# Mutating a minibinder against a Ktedonobacterales ATP-binding protein

The target was an ATP-binding protein from Ktedonobacterales.

Target sequence: MFPMKKLLIICGISFAGKSTLARALTERFHYPEVDVDEVKYELYGSAIQDEELRPEDWERTYAETDQRIEHYLQAGKSVVDASRYFTKQERELARRIAMSQNAELVTIFVDTPKAVAQQRLLANRENPARRNVTDADFAAILEAMEPPTADEQPLVLPYGEQIEHWIARNISALS

Starting binder: RARAALAFFRFHMRLQYRYLSTLAKENGLDPEIVREPMDALYDGVSAIMREAIENGDDDDDDDDDDDDDDD

The two are predicted to dock like this:
């Protein structure tokens, strides 16, 4: 049986735990991962600040990221992207890419409470494990975030569930 | 507050630019047609919001003192 190649998008607010879930998926299934911030640094240098990028610079970054997704899918590989998809409009563009490549879109929502994500933001400022996010950017994403609706058929990771247990109970949709 | 509003505006501008560029391509148009109007909006609103931030930034310590005195 030919497994359907998948585009797995992981959405949720900043510090929800998206990258932790993405890493678990890439390690478990050997899926490549794309990351819009890594593309940004490759195009404009690792010292670039988001304020320095104009909308056309972001367009180039998004287009390159999507091209990498398309190349993985064309090669018959499933691919994970946890670096975008806060809004329904973004997820619709991902759906169109998956359809154009005859891939299944798997929408995953990491449902972490705002208060928990904010605590993680503050903890990361004191002991950084990842790139910090300003209060303004955190608030902007929180305000912009549109949780997936039922018509998007999301797989939901509830707060408090162990990732490996979640993967096991959703294995048929993820593999 | 004003900083968060500017970040929100910029986030949506980059999303709208991507969306309109994608629509232009799909309809056989040069995606660069959206650039000048979007740049003008981006620059104009950003300048207004940045100016508001700079004019309001200096007063971060009006004394909303709680009474913490112990007798």
């Amino acid at each position: 049986m030919f497994p359907m190649k998948k585009l797995l998008i992981i959405c949720g607010i900043s510090f929800a735990g998206k990258s932790t879930l993405a890493r678990a998926l890439t390690e478990r299934f050997h899926y490549p991962e794309v990351d819009v911030d890594e593309v940004k640094y490759e195009l404009y240098g690792s010292a670039i600040q988001d304020e320095e990028l104009r909308p056309e610079d972001w367009e180039r970054t998004y287009a390159e990221t999507d091209q990498r997704i398309e190349h993985y899918l064309q090669a018959g590989k499933s691919v994970v992207d946890a670096s975008r998809y806060f809004t329904k409009q973004e997820r619709e563009l991902a759906r169109r890419i998956a359809m154009s490549q005859n891939a299944e879109l798997v929408t995953i929502f990491v449902d972490t409470p705002k208060a928990v994500a904010q605590q993680r933001l503050l903890a990361n400022r004191e002991n950084p494990a990842r790139r910090n996010v300003t209060d303004a950017d955190f608030a902007a994403i929180l305000e912009a975030m549109e949780p997936p609706t039922a018509d998007e058929q999301p797989l939901v990771l509830p707060y408090g569930e162990q990732i490996e247990h979640w993967i096991a109970r959703n294995i048929s949709a993820l593999s | 507050r004003a900083r968060a509003a500017l970040a929100f505006f910029r986030f949506h501008m980059r999303l709208q630019y991507r969306y309109l560029s994608t629509l232009a391509k799909e309809n056989g148009l040069d995606p660069e047609i959206v650039r000048e109007p979007m740049d003008a909006l981006y620059d104009g609103v950003s300048a207004i919001m940045r100016e508001a931030i700079e004019n309001g930034d200096d007063d971060d310590d009006d004394d909303d003192d709680d009474d913490d005195d112990d007798d």

All structures and changes in binding described here were predicted by computation, not measured.

## 1. D67→S

The binder mutation D67→S left predicted binding about the same. This position lay in the binder's acidic tail, where neither aspartate nor serine kept a steady contact with the target.

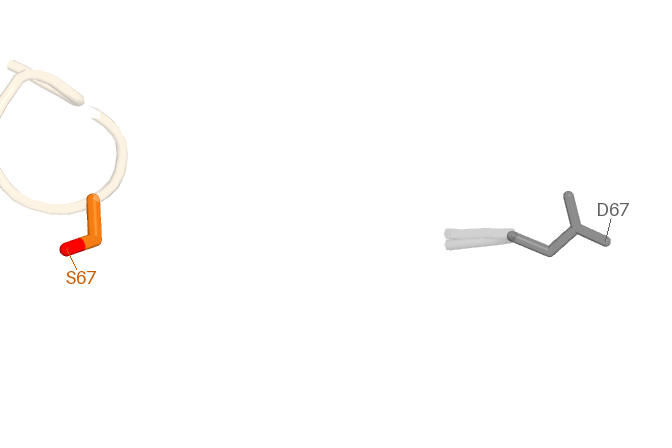
D67→S, with the old binder laid onto the new pose, the old side chain gray and the new one orange; target residues, blue in close-ups, are too distant to appear here. The close-ups each come from a single predicted structure, whose polar contacts are dashed; the description keeps to bonds found in a majority of the models.

## 2. A7→L/R18→L

Together, A7→L/R18→L were predicted to impair binding. In the binder's first helix, R18 had packed against target E59, Y62 and A63 and formed salt bridges with E59 and D66. Leucine kept the packing on E59 and Y62 but offered nothing polar to the acids.

L7 rested on target A136 and D137, which alanine had only grazed, while binder F8 lost target A140 as the pose shifted. The missing salt bridges were a plausible cost, though neither mutation was tested alone.

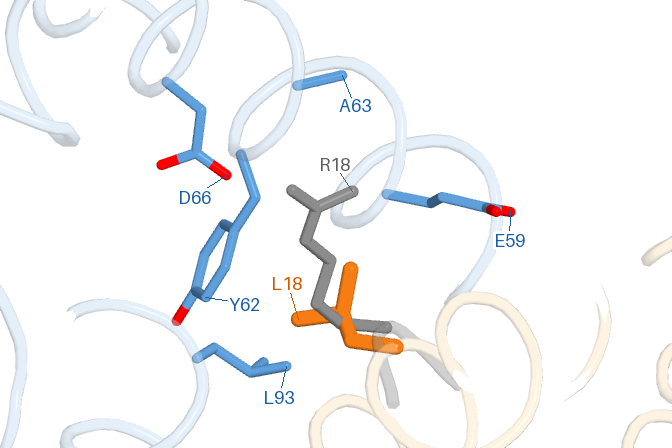
R18→L with target E59, Y62, A63, D66 and L93.

## 3. R35→K

R35→K, in the binder's second helix, was neither superior nor inferior by the score. Lysine preserved both the packing and the salt bridge with target E56, suggesting that either positive side chain could serve.

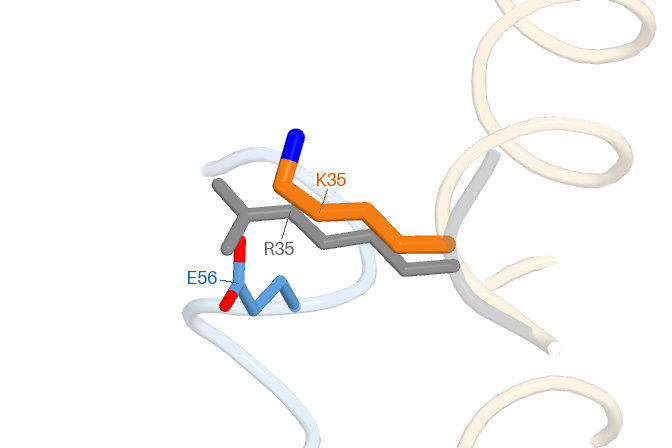
R35→K beside target E56.

## 4. R14→L

By the score, R14→L was far inferior to the working design. Binder R14, in the first helix, had lain against target W58 and Y62 and hydrogen-bonded to Y62. Arginine suits aromatic neighbors because it can lie along a ring and still donate hydrogen bonds, whereas leucine is shorter and has no polar tip. The variant could not be placed reliably on the target, so its contacts remained unknown.

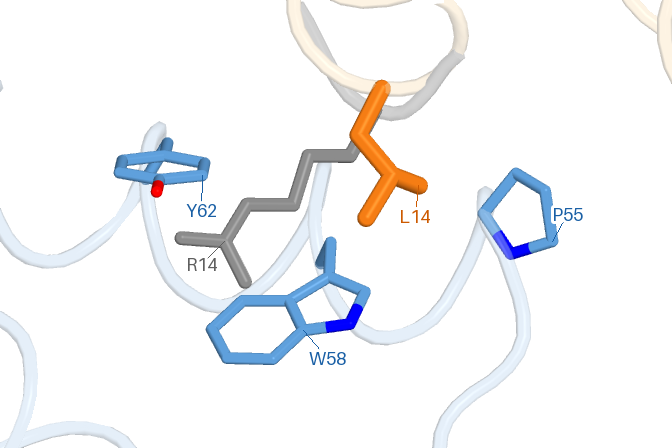
R14→L with target P55, W58 and Y62.

## 5. L15→F

L15→F was predicted to impair binding. Leucine, in the binder's first helix, had sat against target Y62 and E90, and phenylalanine reached Q89 and L93 as well. However, the pose moved, and binder R14 gave up its hydrogen bond to Y62 while gaining a salt bridge with target D50. The ring may have been too bulky to fit without disturbing its neighbor.

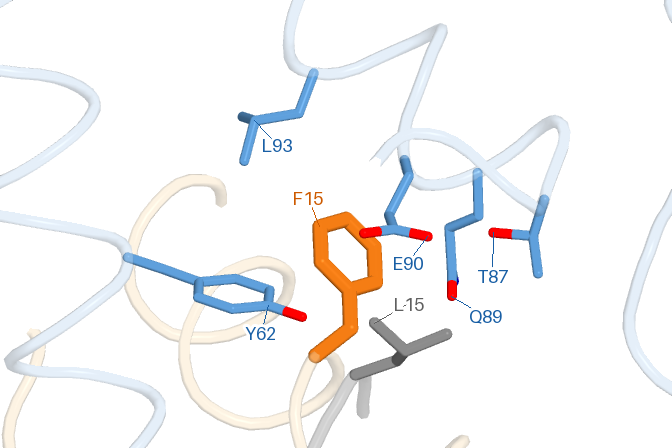
L15→F among target Y62, T87, Q89, E90 and L93.

## 6. F8→L

Predicted binding hardly changed with F8→L. Near the start of the binder's first helix, leucine covered the same target residues as phenylalanine: A140, E143 and A144. This helical patch apparently accepted a hydrophobic side chain with or without a ring.

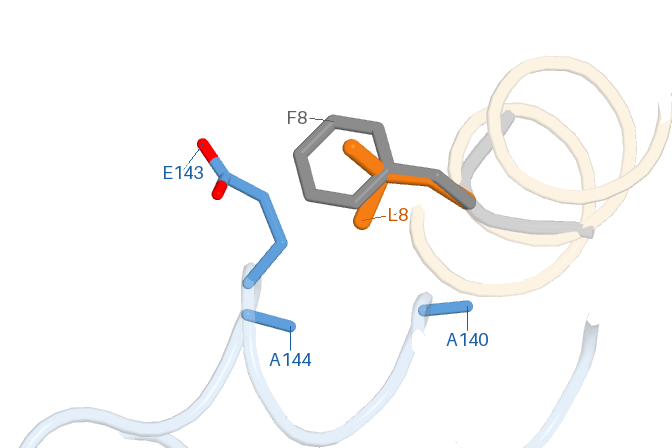
F8→L against target A140, E143 and A144.

## 7. R10→Y

The R10→Y variant was inferior by the score. Binder R10, in the first helix, had only brushed target E51, and tyrosine found no lasting partner. Removing a positive charge near an acidic surface may have mattered, but the contacts did not clearly explain the result.

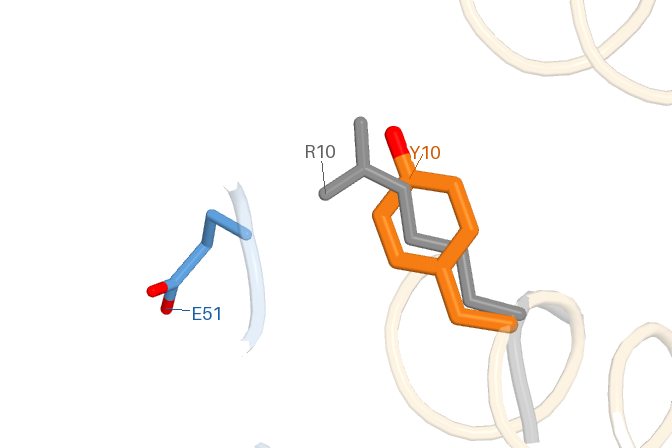
R10→Y near target E51.

## 8. F11→M

F11→M was predicted to impair binding severely. From the binder's first helix, F11 had packed against a hydrophobic patch of target F86, I141 and A144. Methionine kept I141 and A144 and added A140, but lost F86.

The pose also shifted: binder R14 and L15 stopped packing on target Y62, and binder R18 lost its salt bridge with E59 and approached the like charge of target R84. The rigid ring probably helped seat the whole helix.

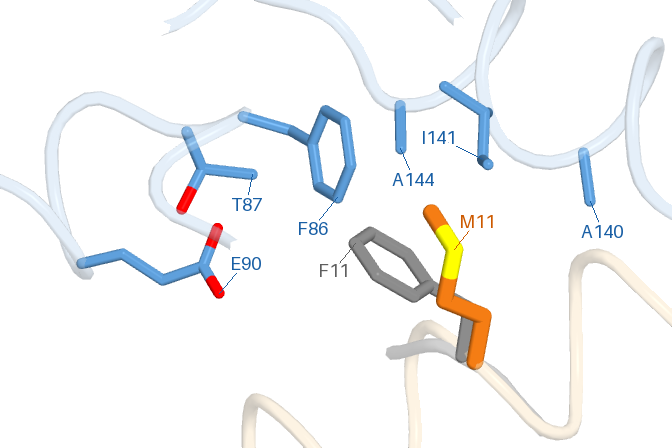
F11→M with target F86, T87, E90, A140, I141 and A144.

## 9. H12→Y/R18→E

The pair H12→Y/R18→E proved far inferior by the score. Binder E18 packed on target Y62 and L93, but put a negative charge beside D66, where arginine had made a salt bridge. Binder Y12 had no stable contact, though histidine had merely skimmed target A144. Charge repulsion seemed the likelier problem, but the paired mutations left that unproven.

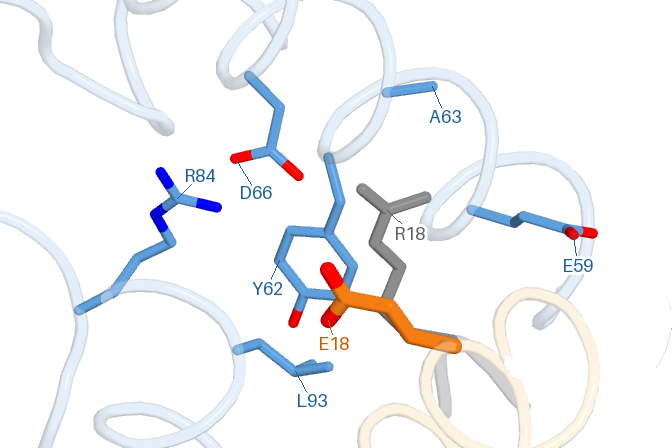
R18→E with target E59, Y62, A63, D66, R84 and L93.

## 10. F11→L/E26→T

F11→L/E26→T was predicted to impair binding. Binder L11 held only target I141, losing F86 and A144, while T26, farther along the same helix, could not replace glutamate's salt bridge with target R96. As with methionine at position 11, binder R14 stopped packing on Y62 and R18 neared target R84. That echo pointed to the missing ring, although either mutation could have contributed.

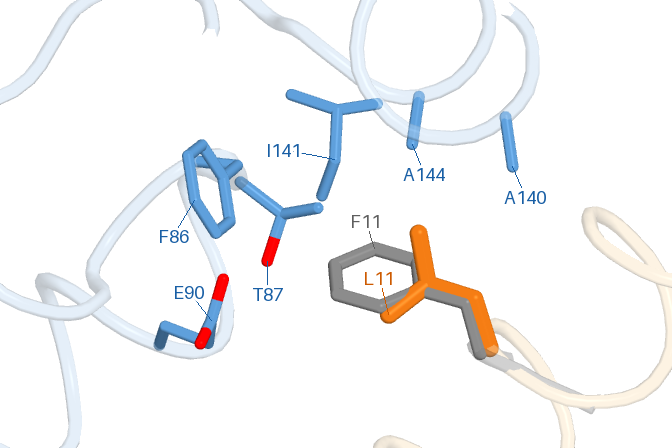
F11→L with target F86, T87, E90, A140, I141 and A144.

## 11. D39→N

D39→N came out about level by the score. In the binder's second helix, aspartate had formed a salt bridge with target R54 while sitting close to the like-charged E56. Neutral asparagine gave up the bridge and hydrogen-bonded to E56 instead, so the loss and the relief may have canceled.

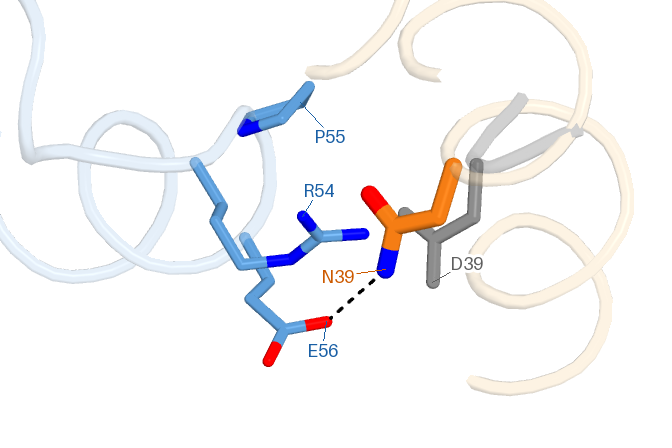
D39→N beside target R54, P55 and E56.

## 12. R18→Y

R18→Y was predicted to improve binding, and the variant became the working design. Tyrosine kept arginine's packing on target E59, Y62 and A63, extended it to L93, and hydrogen-bonded to D66. In the shifted pose, binder R35 moved its salt bridge from target E56 to E59.

A positive charge was therefore unnecessary at position 18. The site seemed to favor broad packing plus a hydrogen-bond donor for D66, a combination that neither leucine nor glutamate had supplied.

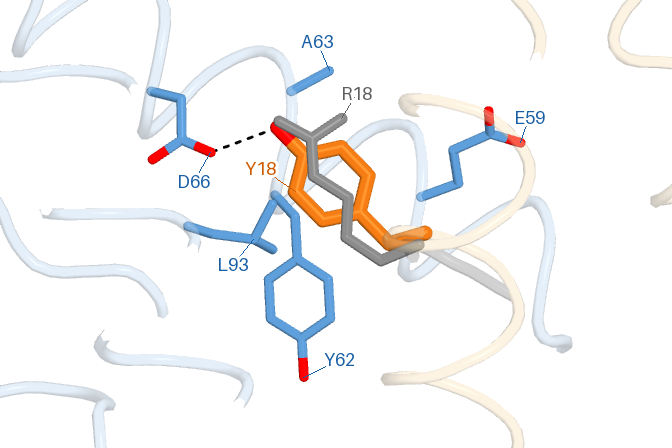
R18→Y among target E59, Y62, A63, D66 and L93.

## 13. Y17→W

Against the new working design, Y17→W was inferior by the score. Tryptophan, in the binder's first helix, kept tyrosine's packing on target P55, E56 and E59 and added a hydrogen bond to E59. Meanwhile, binder L15 traded target Y62 for T87. These small changes offered no clear explanation, but showed that an extra hydrogen bond did not guarantee a predicted gain.

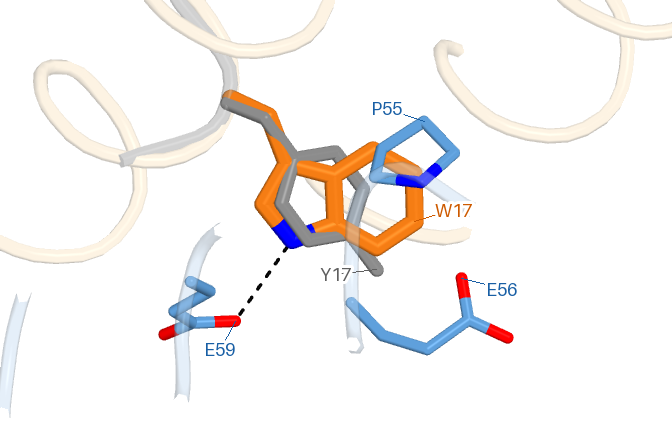
Y17→W against target P55, E56 and E59.

## 14. H12→Q/R14→S

Combining H12→Q/R14→S was predicted to impair binding greatly. Binder S14 still touched target W58 but lost both the packing and the hydrogen bond with Y62, and binder L15 lost Y62 too. Q12 stayed at the margin, just reaching target A144. Given the earlier R14→L result, losing arginine was the probable cause, though this variant did not isolate it.

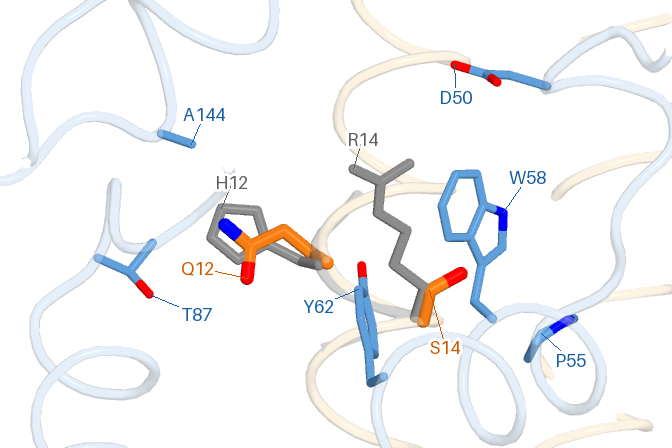
H12→Q/R14→S with target D50, P55, W58, Y62, T87 and A144.

## 15. H12→L/L15→I

H12→L/L15→I was superior by the score and was carried forward into the working design. Binder I15 kept target E90 but no longer packed on Y62, while L12, like histidine, made only glancing contact with A144. Farther along the helix, binder T22 settled against target L93.

Unlike phenylalanine, isoleucine changed the shape at position 15 without adding bulk, and leucine generally favors a helix more than histidine does. Either might have helped, but the contacts did not settle which.

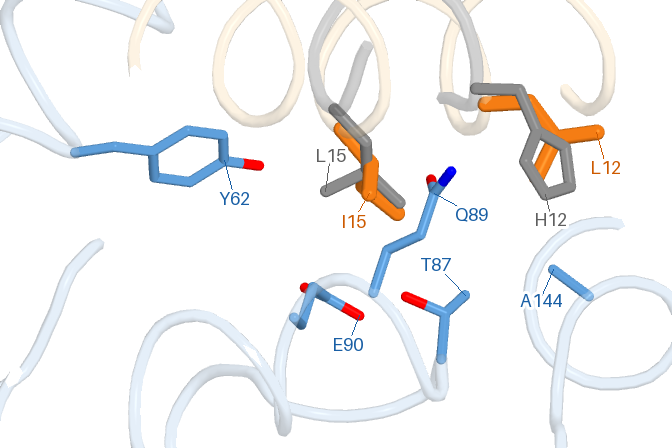
H12→L/L15→I with target Y62, T87, Q89, E90 and A144.

## 16. D39→N

On this updated working design, D39→N again left predicted binding essentially unchanged. Binder D39 by now only grazed target R54, and asparagine lightly touched R54, P55 and E56, so little seemed to depend on this position. Aspartate stayed.

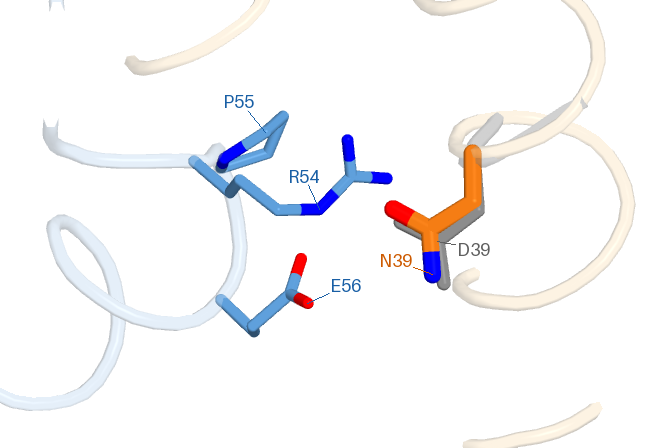
D39→N near target R54, P55 and E56.

## What the predictions favor

The best design carried H12→L/L15→I/R18→Y. It was far superior to the starting binder by the score, and its interface was modelled with confidence.

Final binder: RARAALAFFRFLMRIQYYYLSTLAKENGLDPEIVREPMDALYDGVSAIMREAIENGDDDDDDDDDDDDDDD

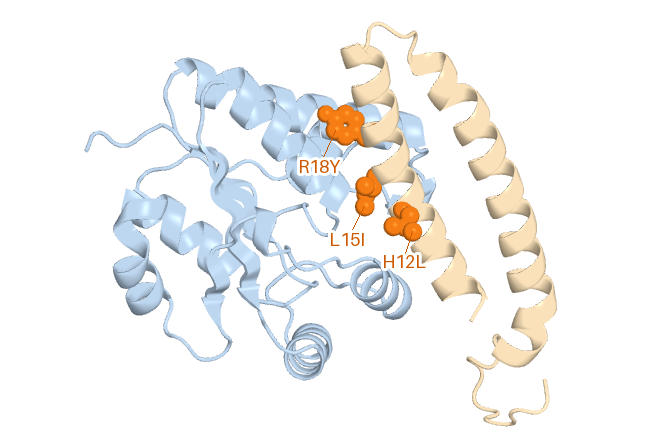
The final complex, with the target pale blue, the binder pale orange and side chains that differ from the start shown as orange spheres.

The predictions favored an interface built on the binder's first helix, with F11's ring against target F86, I141 and A144, and R14's long, polar side chain along W58 and Y62. At position 18, they preferred tyrosine, packing from E59 to L93 and hydrogen-bonding to D66. Position 15 suited a medium-sized aliphatic residue against target E90, with isoleucine faring best when paired with L12. Position 17 favored tyrosine over tryptophan, while position 8 accepted phenylalanine or leucine.

Around this core, binder Q16 and Y19 met target Q89, and modelled salt bridges joined binder K25 and R35 to target E59, E26 to R96, and D43 to R54, though their individual worth was not established. Conservative changes at binder positions 35, 39 and 67 made little difference. The predictions argued against shortening R14, removing the ring of F11, enlarging positions 15 or 17, replacing R10 with tyrosine, and probably placing an acid beside target D66.